Our starting design is a 70-residue minibinder, and its target is the S-adenosylmethionine decarboxylase proenzyme of a Myxococcales bacterium.

Here is the target: MRSSRSLLGRSIRRLDLRSRSVGSRRQGLSDGGGTVPTIGSHWILEMYDCPAEVIDDVGLVSAAIRGAAKAARSTLLHESAHSFEPQGVTALGLLAESHISVHTWPELGYAACDVLVVDPAADPEAACAHLASALESRHHHLQRIDRGRVPAPPRPTEPSRSARPRTSPPSDPVPVR

And here is the binder: GEEELKRIVMIYQSDTFIDIYNRFKEEFPENLEPHFERMKEQVYFVFKELFGDDEEYVKEKFDELMKKLQ

The predicted pose of the binder on its target:
């Protein structure tokens, strides 16, 4: 039976930021005597009841990412977006040390966004508010997840493939994530 | 560096897609397929945007994520 149990079935209602769930969070980086610096905050924005014509419009979604970057006081370095058949948009904005993404399902009136920010001077919550407004969401949920220390290569970073470009100097894979 | 940022972005996007997939499974267990097919295209687009000139790496990471979704 399909119910309106909604995408809220997970504890995705705005996480209590005071609890932060920072305990054993980061790949087990738990220091017994102090706090582990976070590499940034990951904000997950889920938007509901968006007009299909708005979130199926790649131009509007791209403009929303540009406005979100400005609202976050972040510099957008690269943006890309794609319209899918028969509908749906994905857009990605790369910031200096972070990103904004939007993925849409117009047939559901749903858009999933995430904003990662490393710079403490940035305002990711303002970015999310801009996205919700620009995409005309009637109802949204915002969740914040703190990420651990800057991972030296993530666990799946072992470059077992020879075709992988090796021209950039890979950081030594210090096991931090 | 820029490559490390792209790897971090790929990890977070993968986590986001896993989270969305699990929600769609709960909401549309009998009508999941069209939304999942769209999601696969969205994943591929993102991975290509991050590492597009390394087709073999993109395929490897895409397949890795698809295994986690199954």
């Amino acid at each position: 039976m399909r119910s309106s149990r909604s995408l809220l079935g997970r504890s995705i209602r705005r996480l209590d930021l005071r609890s932060r769930s920072v305990g054993s969070r980061r790949q087990g980086l738990s220091d017994g005597g102090g706090t582990v610096p976070t590499i940034g905050s990951h904000w997950i924005l889920e938007m509901y009841d968006c007009p299909a014509e708005v979130i199926d419009d790649v131009g509007l979604v791209s403009a929303a990412i540009r406005g979100a970057a400005k609202a976050a006081r972040s510099t957008l370095l690269h943006e890309s977006a794609h319209s899918f058949e028969p509908q749906g948009v994905t857009a990605l904005g790369l910031l200096a040390e972070s990103h904004i993404s939007v993925h849409t399902w117009p047939e559901l009136g749903y858009a999933a966004c995430d904003v990662l920010v490393v710079d403490p001077a940035a305002d990711p919550e303002a970015a999310c508010a801009h996205l919700a407004s620009a995409l005309e969401s009637r109802h949204h949920h915002l969740q914040r997840i703190d990420r651990g220390r800057v991972p030296a290569p993530p666990r799946p970073t072992e470059p077992s493939r020879s075709a992988r470009p090796r021209t950039s100097p890979p950081s030594d894979p210090v096991p931090v994530r | 560096g820029e490559e490390e940022l792209k790897r971090i972005v790929m990890i977070y996007q993968s986590d986001t897609f896993i989270d969305i997939y699990n929600r769609f499974k709960e909401e549309f267990p009998e009508n999941l397929e069209p939304h999942f097919e769209r999601m696969k295209e969205q994943v591929y687009f993102v991975f290509k945007e991050l590492f597009g000139d390394d087709e073999e790496y993109v395929k490897e990471k895409f397949d890795e994520l698809m295994k986690k979704l199954q």

Of its three helices, the first two lie across the target's strands. Helix 1 sets Tyr12 and Phe17 against target histidines, hydrogen-bonds through Gln13, and rests Ile20 and Phe24 on the target's Trp105. From helix 2, Arg38, Gln42 and Phe45 gather around the target's Phe84.

All the structures and binding changes you'll meet are computed, not measured. We compare each design with the best so far, which I'll call the template.

So here's the deal with Glu56 to Gln: it is predicted to bind about the same. This helix 3 position makes no steady target contact with either side chain, so its charge probably matters little. The starting design remains the template.

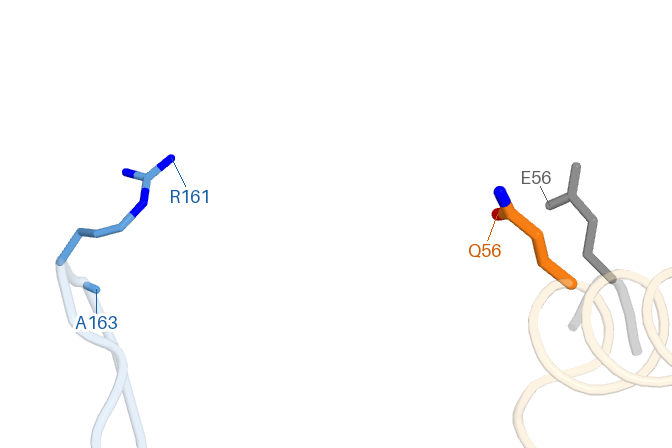
Glu56 to Gln near target Arg161 and Ala163, with the old side chain gray, the new one orange and target residues blue. These views use one predicted model apiece and draw its polar contacts as dashes; only those that persist from model to model count as bonds in the text.

Carrying Ile8 to Val and Phe24 to Lys, the binder is predicted to bind worse than the template. Both are in helix 1. Position 8 only grazes the target's Leu116 either way. Phe24 lay against target Trp105, Leu108 and Tyr110, and lysine keeps only Tyr110. A charged chain seems a poor substitute for a ring on this hydrophobic patch, though this design alone can't separate the swaps.

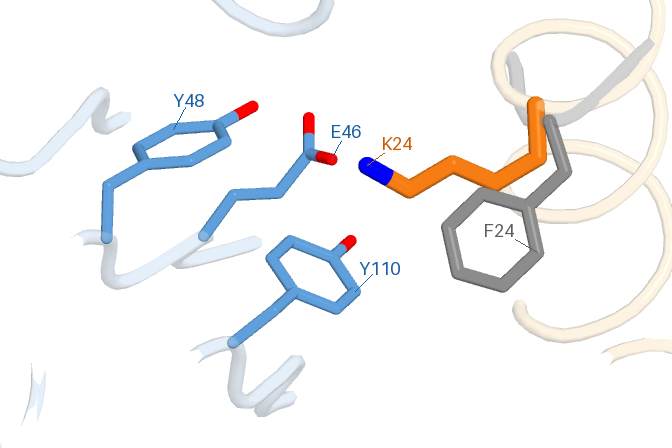
Phe24 to Lys by target Glu46, Tyr48 and Tyr110, with the old binder laid onto the new pose.

Once we change Arg23 to Trp and Glu30 to Tyr, the binder should grip about as tightly as the template. In helix 1, Arg23 had a salt bridge to target Glu46 and a hydrogen bond to Tyr110. Tryptophan simply leans on Tyr110, which may compensate. Position 30, in a loop, makes no steady contact before or after. We keep neither swap.

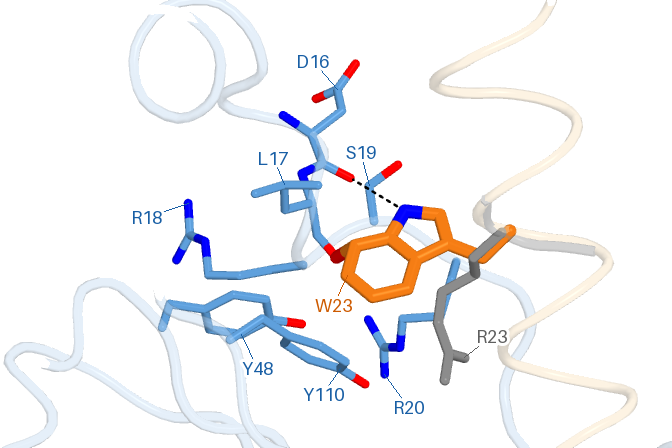
Arg23 to Trp by target Tyr48, Tyr110 and residues 16 to 20, with the old binder laid onto the new pose.

When Phe17 to Tyr goes into the template, predicted binding weakens. The ring still sits against the target's His103, and even adds a hydrogen bond to it. But the pose shifts, and the binder's Gln42 loses its hydrogen bonds to target Thr90 and the Thr104 backbone. Perhaps accommodating the hydroxyl costs more than its bond returns.

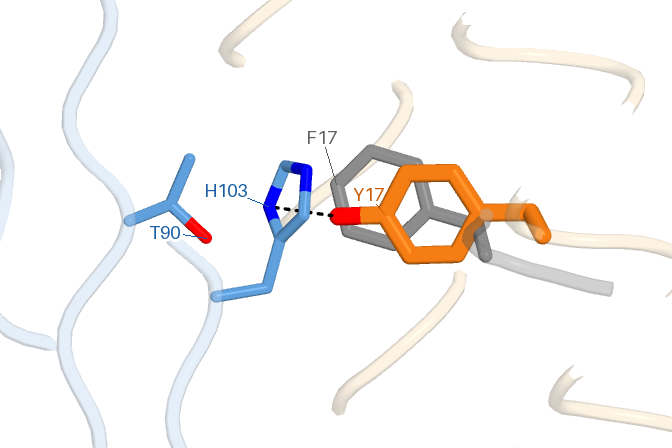
Phe17 to Tyr beside target Thr90 and His103.

If we swap Glu27 to Gln and Phe45 to Leu, binding is likely to be poorer. Gln27, in helix 1, picks up a contact with target Leu7. In helix 2, Phe45 covered target Ser80, Ala81, His82, Phe84 and Thr90, while leucine reaches only His82 and Phe84. I suspect that lost coverage, but neither swap is tested alone.

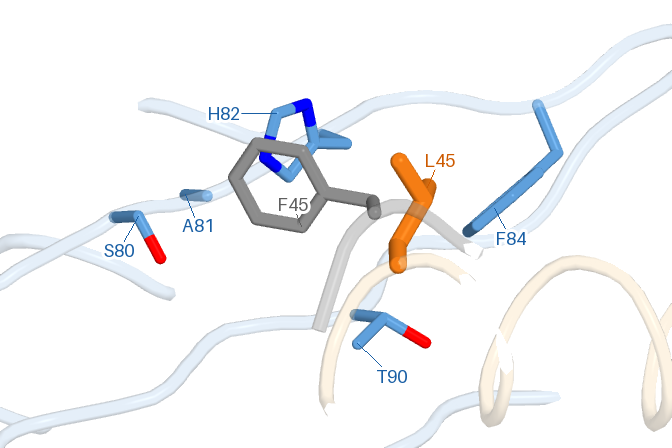
Phe45 to Leu against target Ser80, Ala81, His82, Phe84 and Thr90.

Now take Ile8 to Val by itself: the prediction is much the same binding as the template. Valine, like isoleucine, just brushes the target's Leu116. We don't keep it, but it points to Phe24 to Lys as the likely source of that earlier pair's loss.

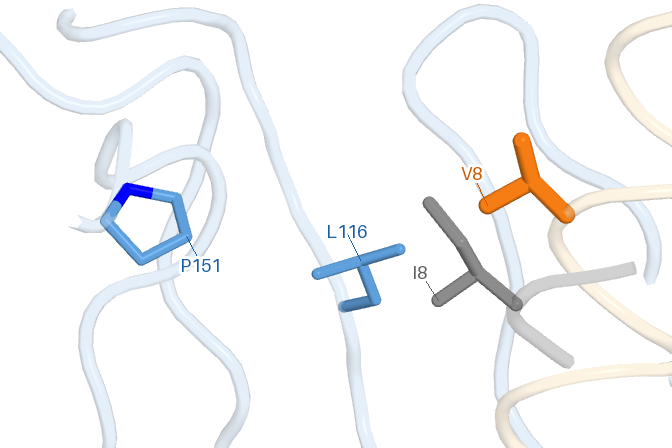
Ile8 to Val near target Leu116 and Pro151.

With Phe24 to Glu and Arg38 to Phe, predicted binding is far worse. There is no reliable pose, so we can only discuss what is removed. Phe24 covered the hydrophobic patch. Arg38 lay along target Phe84, Gln87, Gly88 and Trp105, hydrogen-bonded to the Gln87 backbone and formed a salt bridge with Glu107. Either loss could matter.

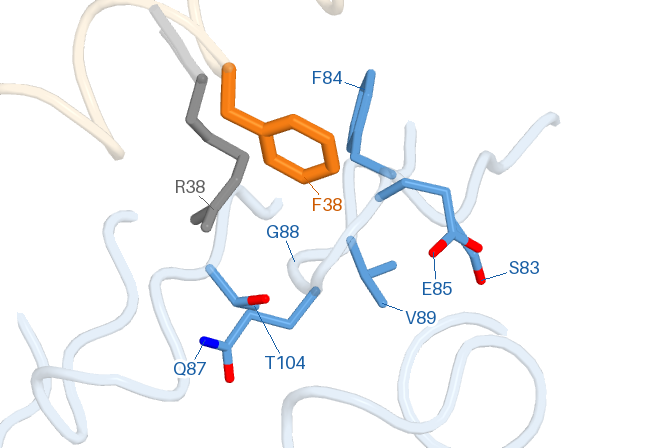
Arg38 to Phe near target Phe84, Gln87 and Gly88, with the variant laid onto the earlier design's pose.

Once we make the single swap Arg38 to Met, the binder is expected to grip far more loosely. It adopts a different pose, with methionine touching only the target's Phe84. Like phenylalanine, methionine offers hydrophobic surface but neither the charge nor the hydrogen-bond donors of arginine. Those polar links appear to hold helix 2 in place.

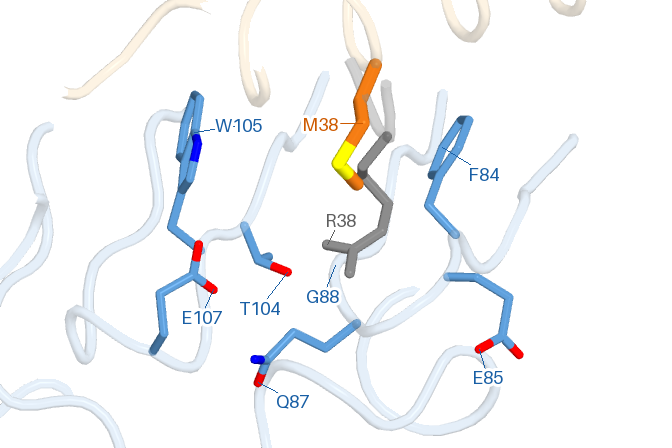
Arg38 to Met among target Phe84, Gln87, Trp105 and Glu107.

When we introduce Leu50 to Tyr, modelled binding is weakened. This helix 2 position keeps its contact with target Leu92, and the tyrosine also touches and hydrogen-bonds to His99. Meanwhile the binder's Gln42 comes away from target Thr90. The larger ring may nudge the helix out of its preferred fit.

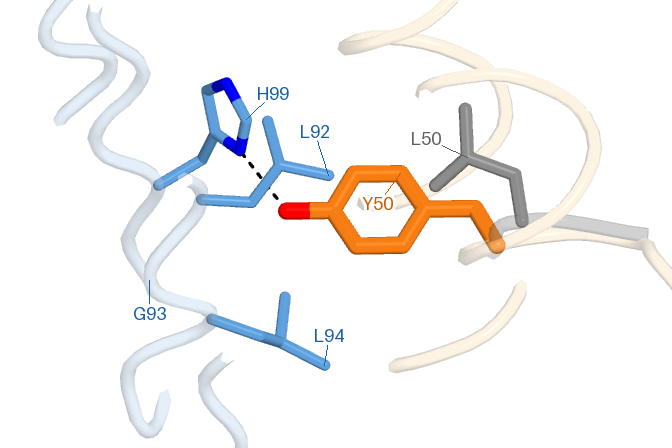
Leu50 to Tyr beside target Leu92, Gly93, Leu94 and His99.

If we change Lys61 to Arg, binding is likely to be comparable. Lysine, out on helix 3, has no steady target contact, and arginine only skims the target's Pro153. With the same charge and so little contact, there seems little to gain, and the template stays.

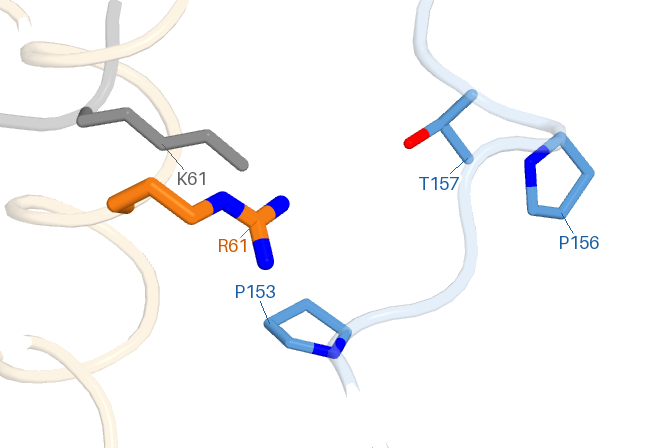
Lys61 to Arg near target Pro153, Pro156 and Thr157.

Here's the deal with Glu41 to Lys plus Glu60 to His: predicted binding is about the same. Position 41, in helix 2, rests on target Phe84 with either charge, suggesting that the contact relies on the side chain's carbon stem. Position 60, in helix 3, never settles against the target. Neither swap is carried forward.

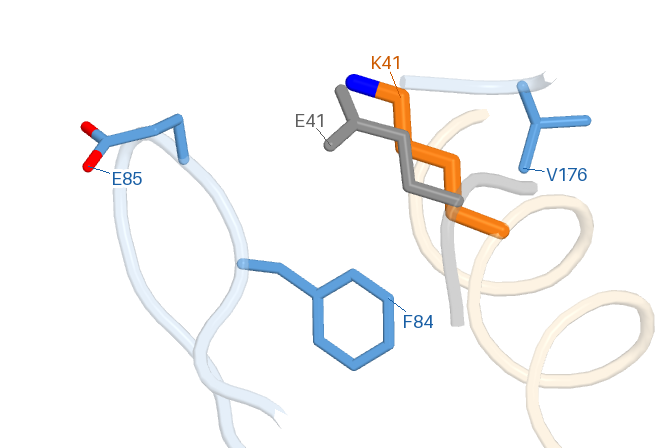
Glu41 to Lys near target Phe84, Glu85 and Val176.

Carrying Asn31 to Tyr, the binder is predicted to be impaired relative to the template. This loop position had no steady contact and now reaches target Leu108. Elsewhere, though, the binder's Gln42 loses its bond to the target's Thr104 backbone, and its Phe45 leaves target Phe84. A new contact at the rim may not repay that disturbance.

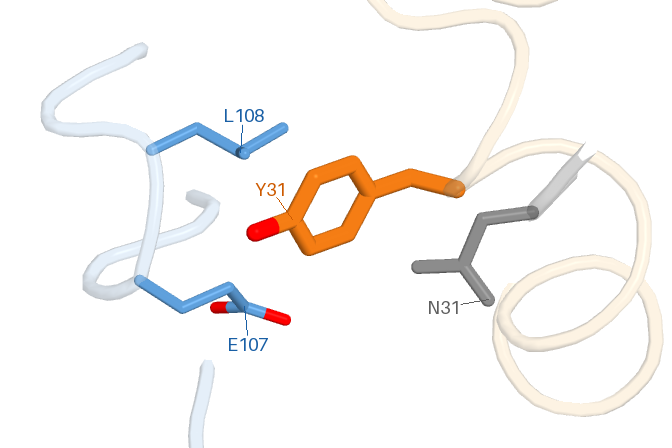
Asn31 to Tyr by target Glu107 and Leu108, with the old binder laid onto the new pose.

With Arg23 to Lys and Glu41 to Gln, we expect a grip about as tight as the template's. Lysine preserves the salt bridge to target Glu46 but drops the hydrogen bond to Tyr110, and glutamine still lies on target Phe84. Both positions again look tolerant, and we leave the template as it is.

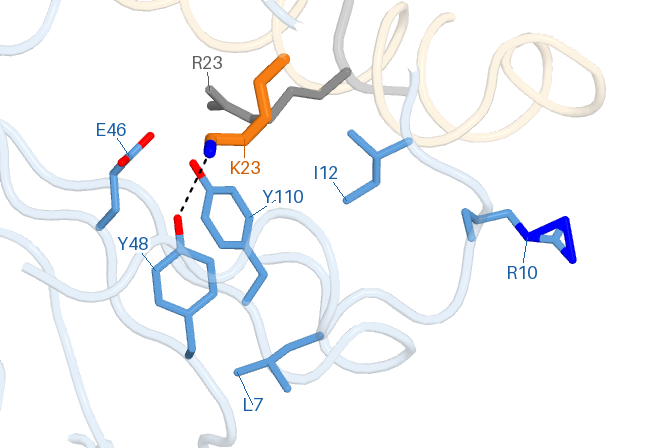
Arg23 to Lys near target Glu46, Tyr48 and Tyr110.

When Tyr12 to Arg is introduced, predicted binding improves. Tyrosine lay against target His42, His99, Leu116 and Arg147. Arginine keeps all but Leu116, and puts its positive charge close to that of Arg147. The binder's Gln42 also loses its links to target Thr90 and Thr104, so those are evidently dispensable here. The contacts don't explain the gain, but this design becomes the template.

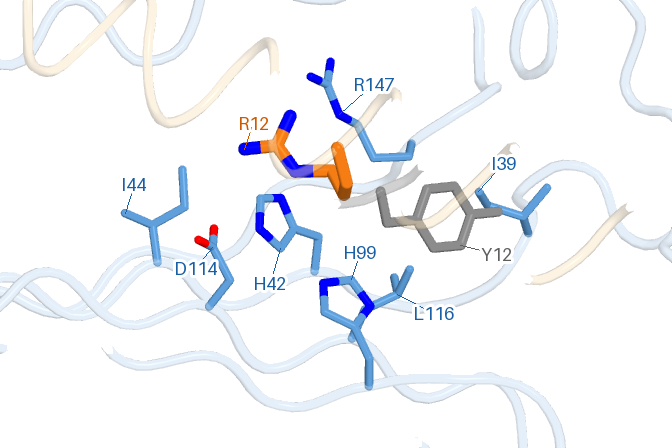
Tyr12 to Arg among target His42, His99, Asp114, Leu116 and Arg147.

If we add Glu37 to Lys and Gln42 to Met, binding is likely to be better than with the Arg12 template. Both lie in helix 2, where position 37 makes no steady contact either way. Gln42, now without its hydrogen bonds, sat against target Phe84 and Trp105. Methionine keeps those and adds His103, although the binder's Leu50 loses target Leu92. A flexible, nonpolar chain plausibly suits these aromatic neighbours, but we can't separate its effect from that of Lys37. We keep both.

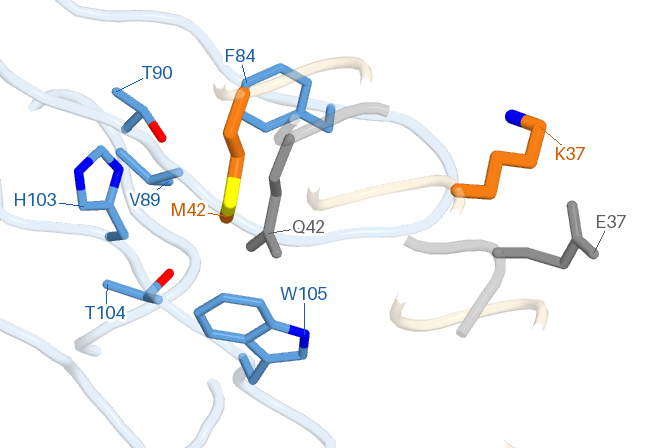
Gln42 to Met and Glu37 to Lys, shown with target Phe84, Thr90, His103 and Trp105.

That gives us our best design, carrying Tyr12 to Arg, Glu37 to Lys and Gln42 to Met. Its interface is confidently modelled, and it is predicted to bind better than the start.

Here is its sequence: GEEELKRIVMIRQSDTFIDIYNRFKEEFPENLEPHFKRMKEMVYFVFKELFGDDEEYVKEKFDELMKKLQ

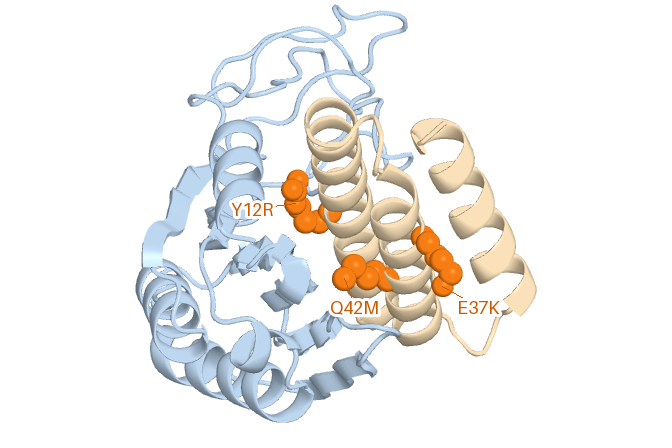
The final complex, with the target pale blue, the binder pale orange and the side chains that differ from the start as orange spheres.

So what does this target want from a binder? The predictions most clearly favor arginine at binder position 38, linking to the target's Glu107 and Gln87 backbone. They favor phenylalanine at 17 against His103, at 24 on the Trp105, Leu108 and Tyr110 patch, and, less certainly, at 45 by His82. They prefer arginine to tyrosine at 12, and methionine at 42 when paired with Lys37. The binder's Gln13 and His35 also make hydrogen bonds in the final model, but we haven't tested replacing them.

Binder positions 8, 23 and 41, and those tried in helix 3, look forgiving. What the predictions discourage is a nonpolar residue at 38, a charge at 24, and tyrosine at 17, 31 or 50. Each of those tyrosines gains a contact while predicted binding falls, so judge a swap by how the whole interface fits.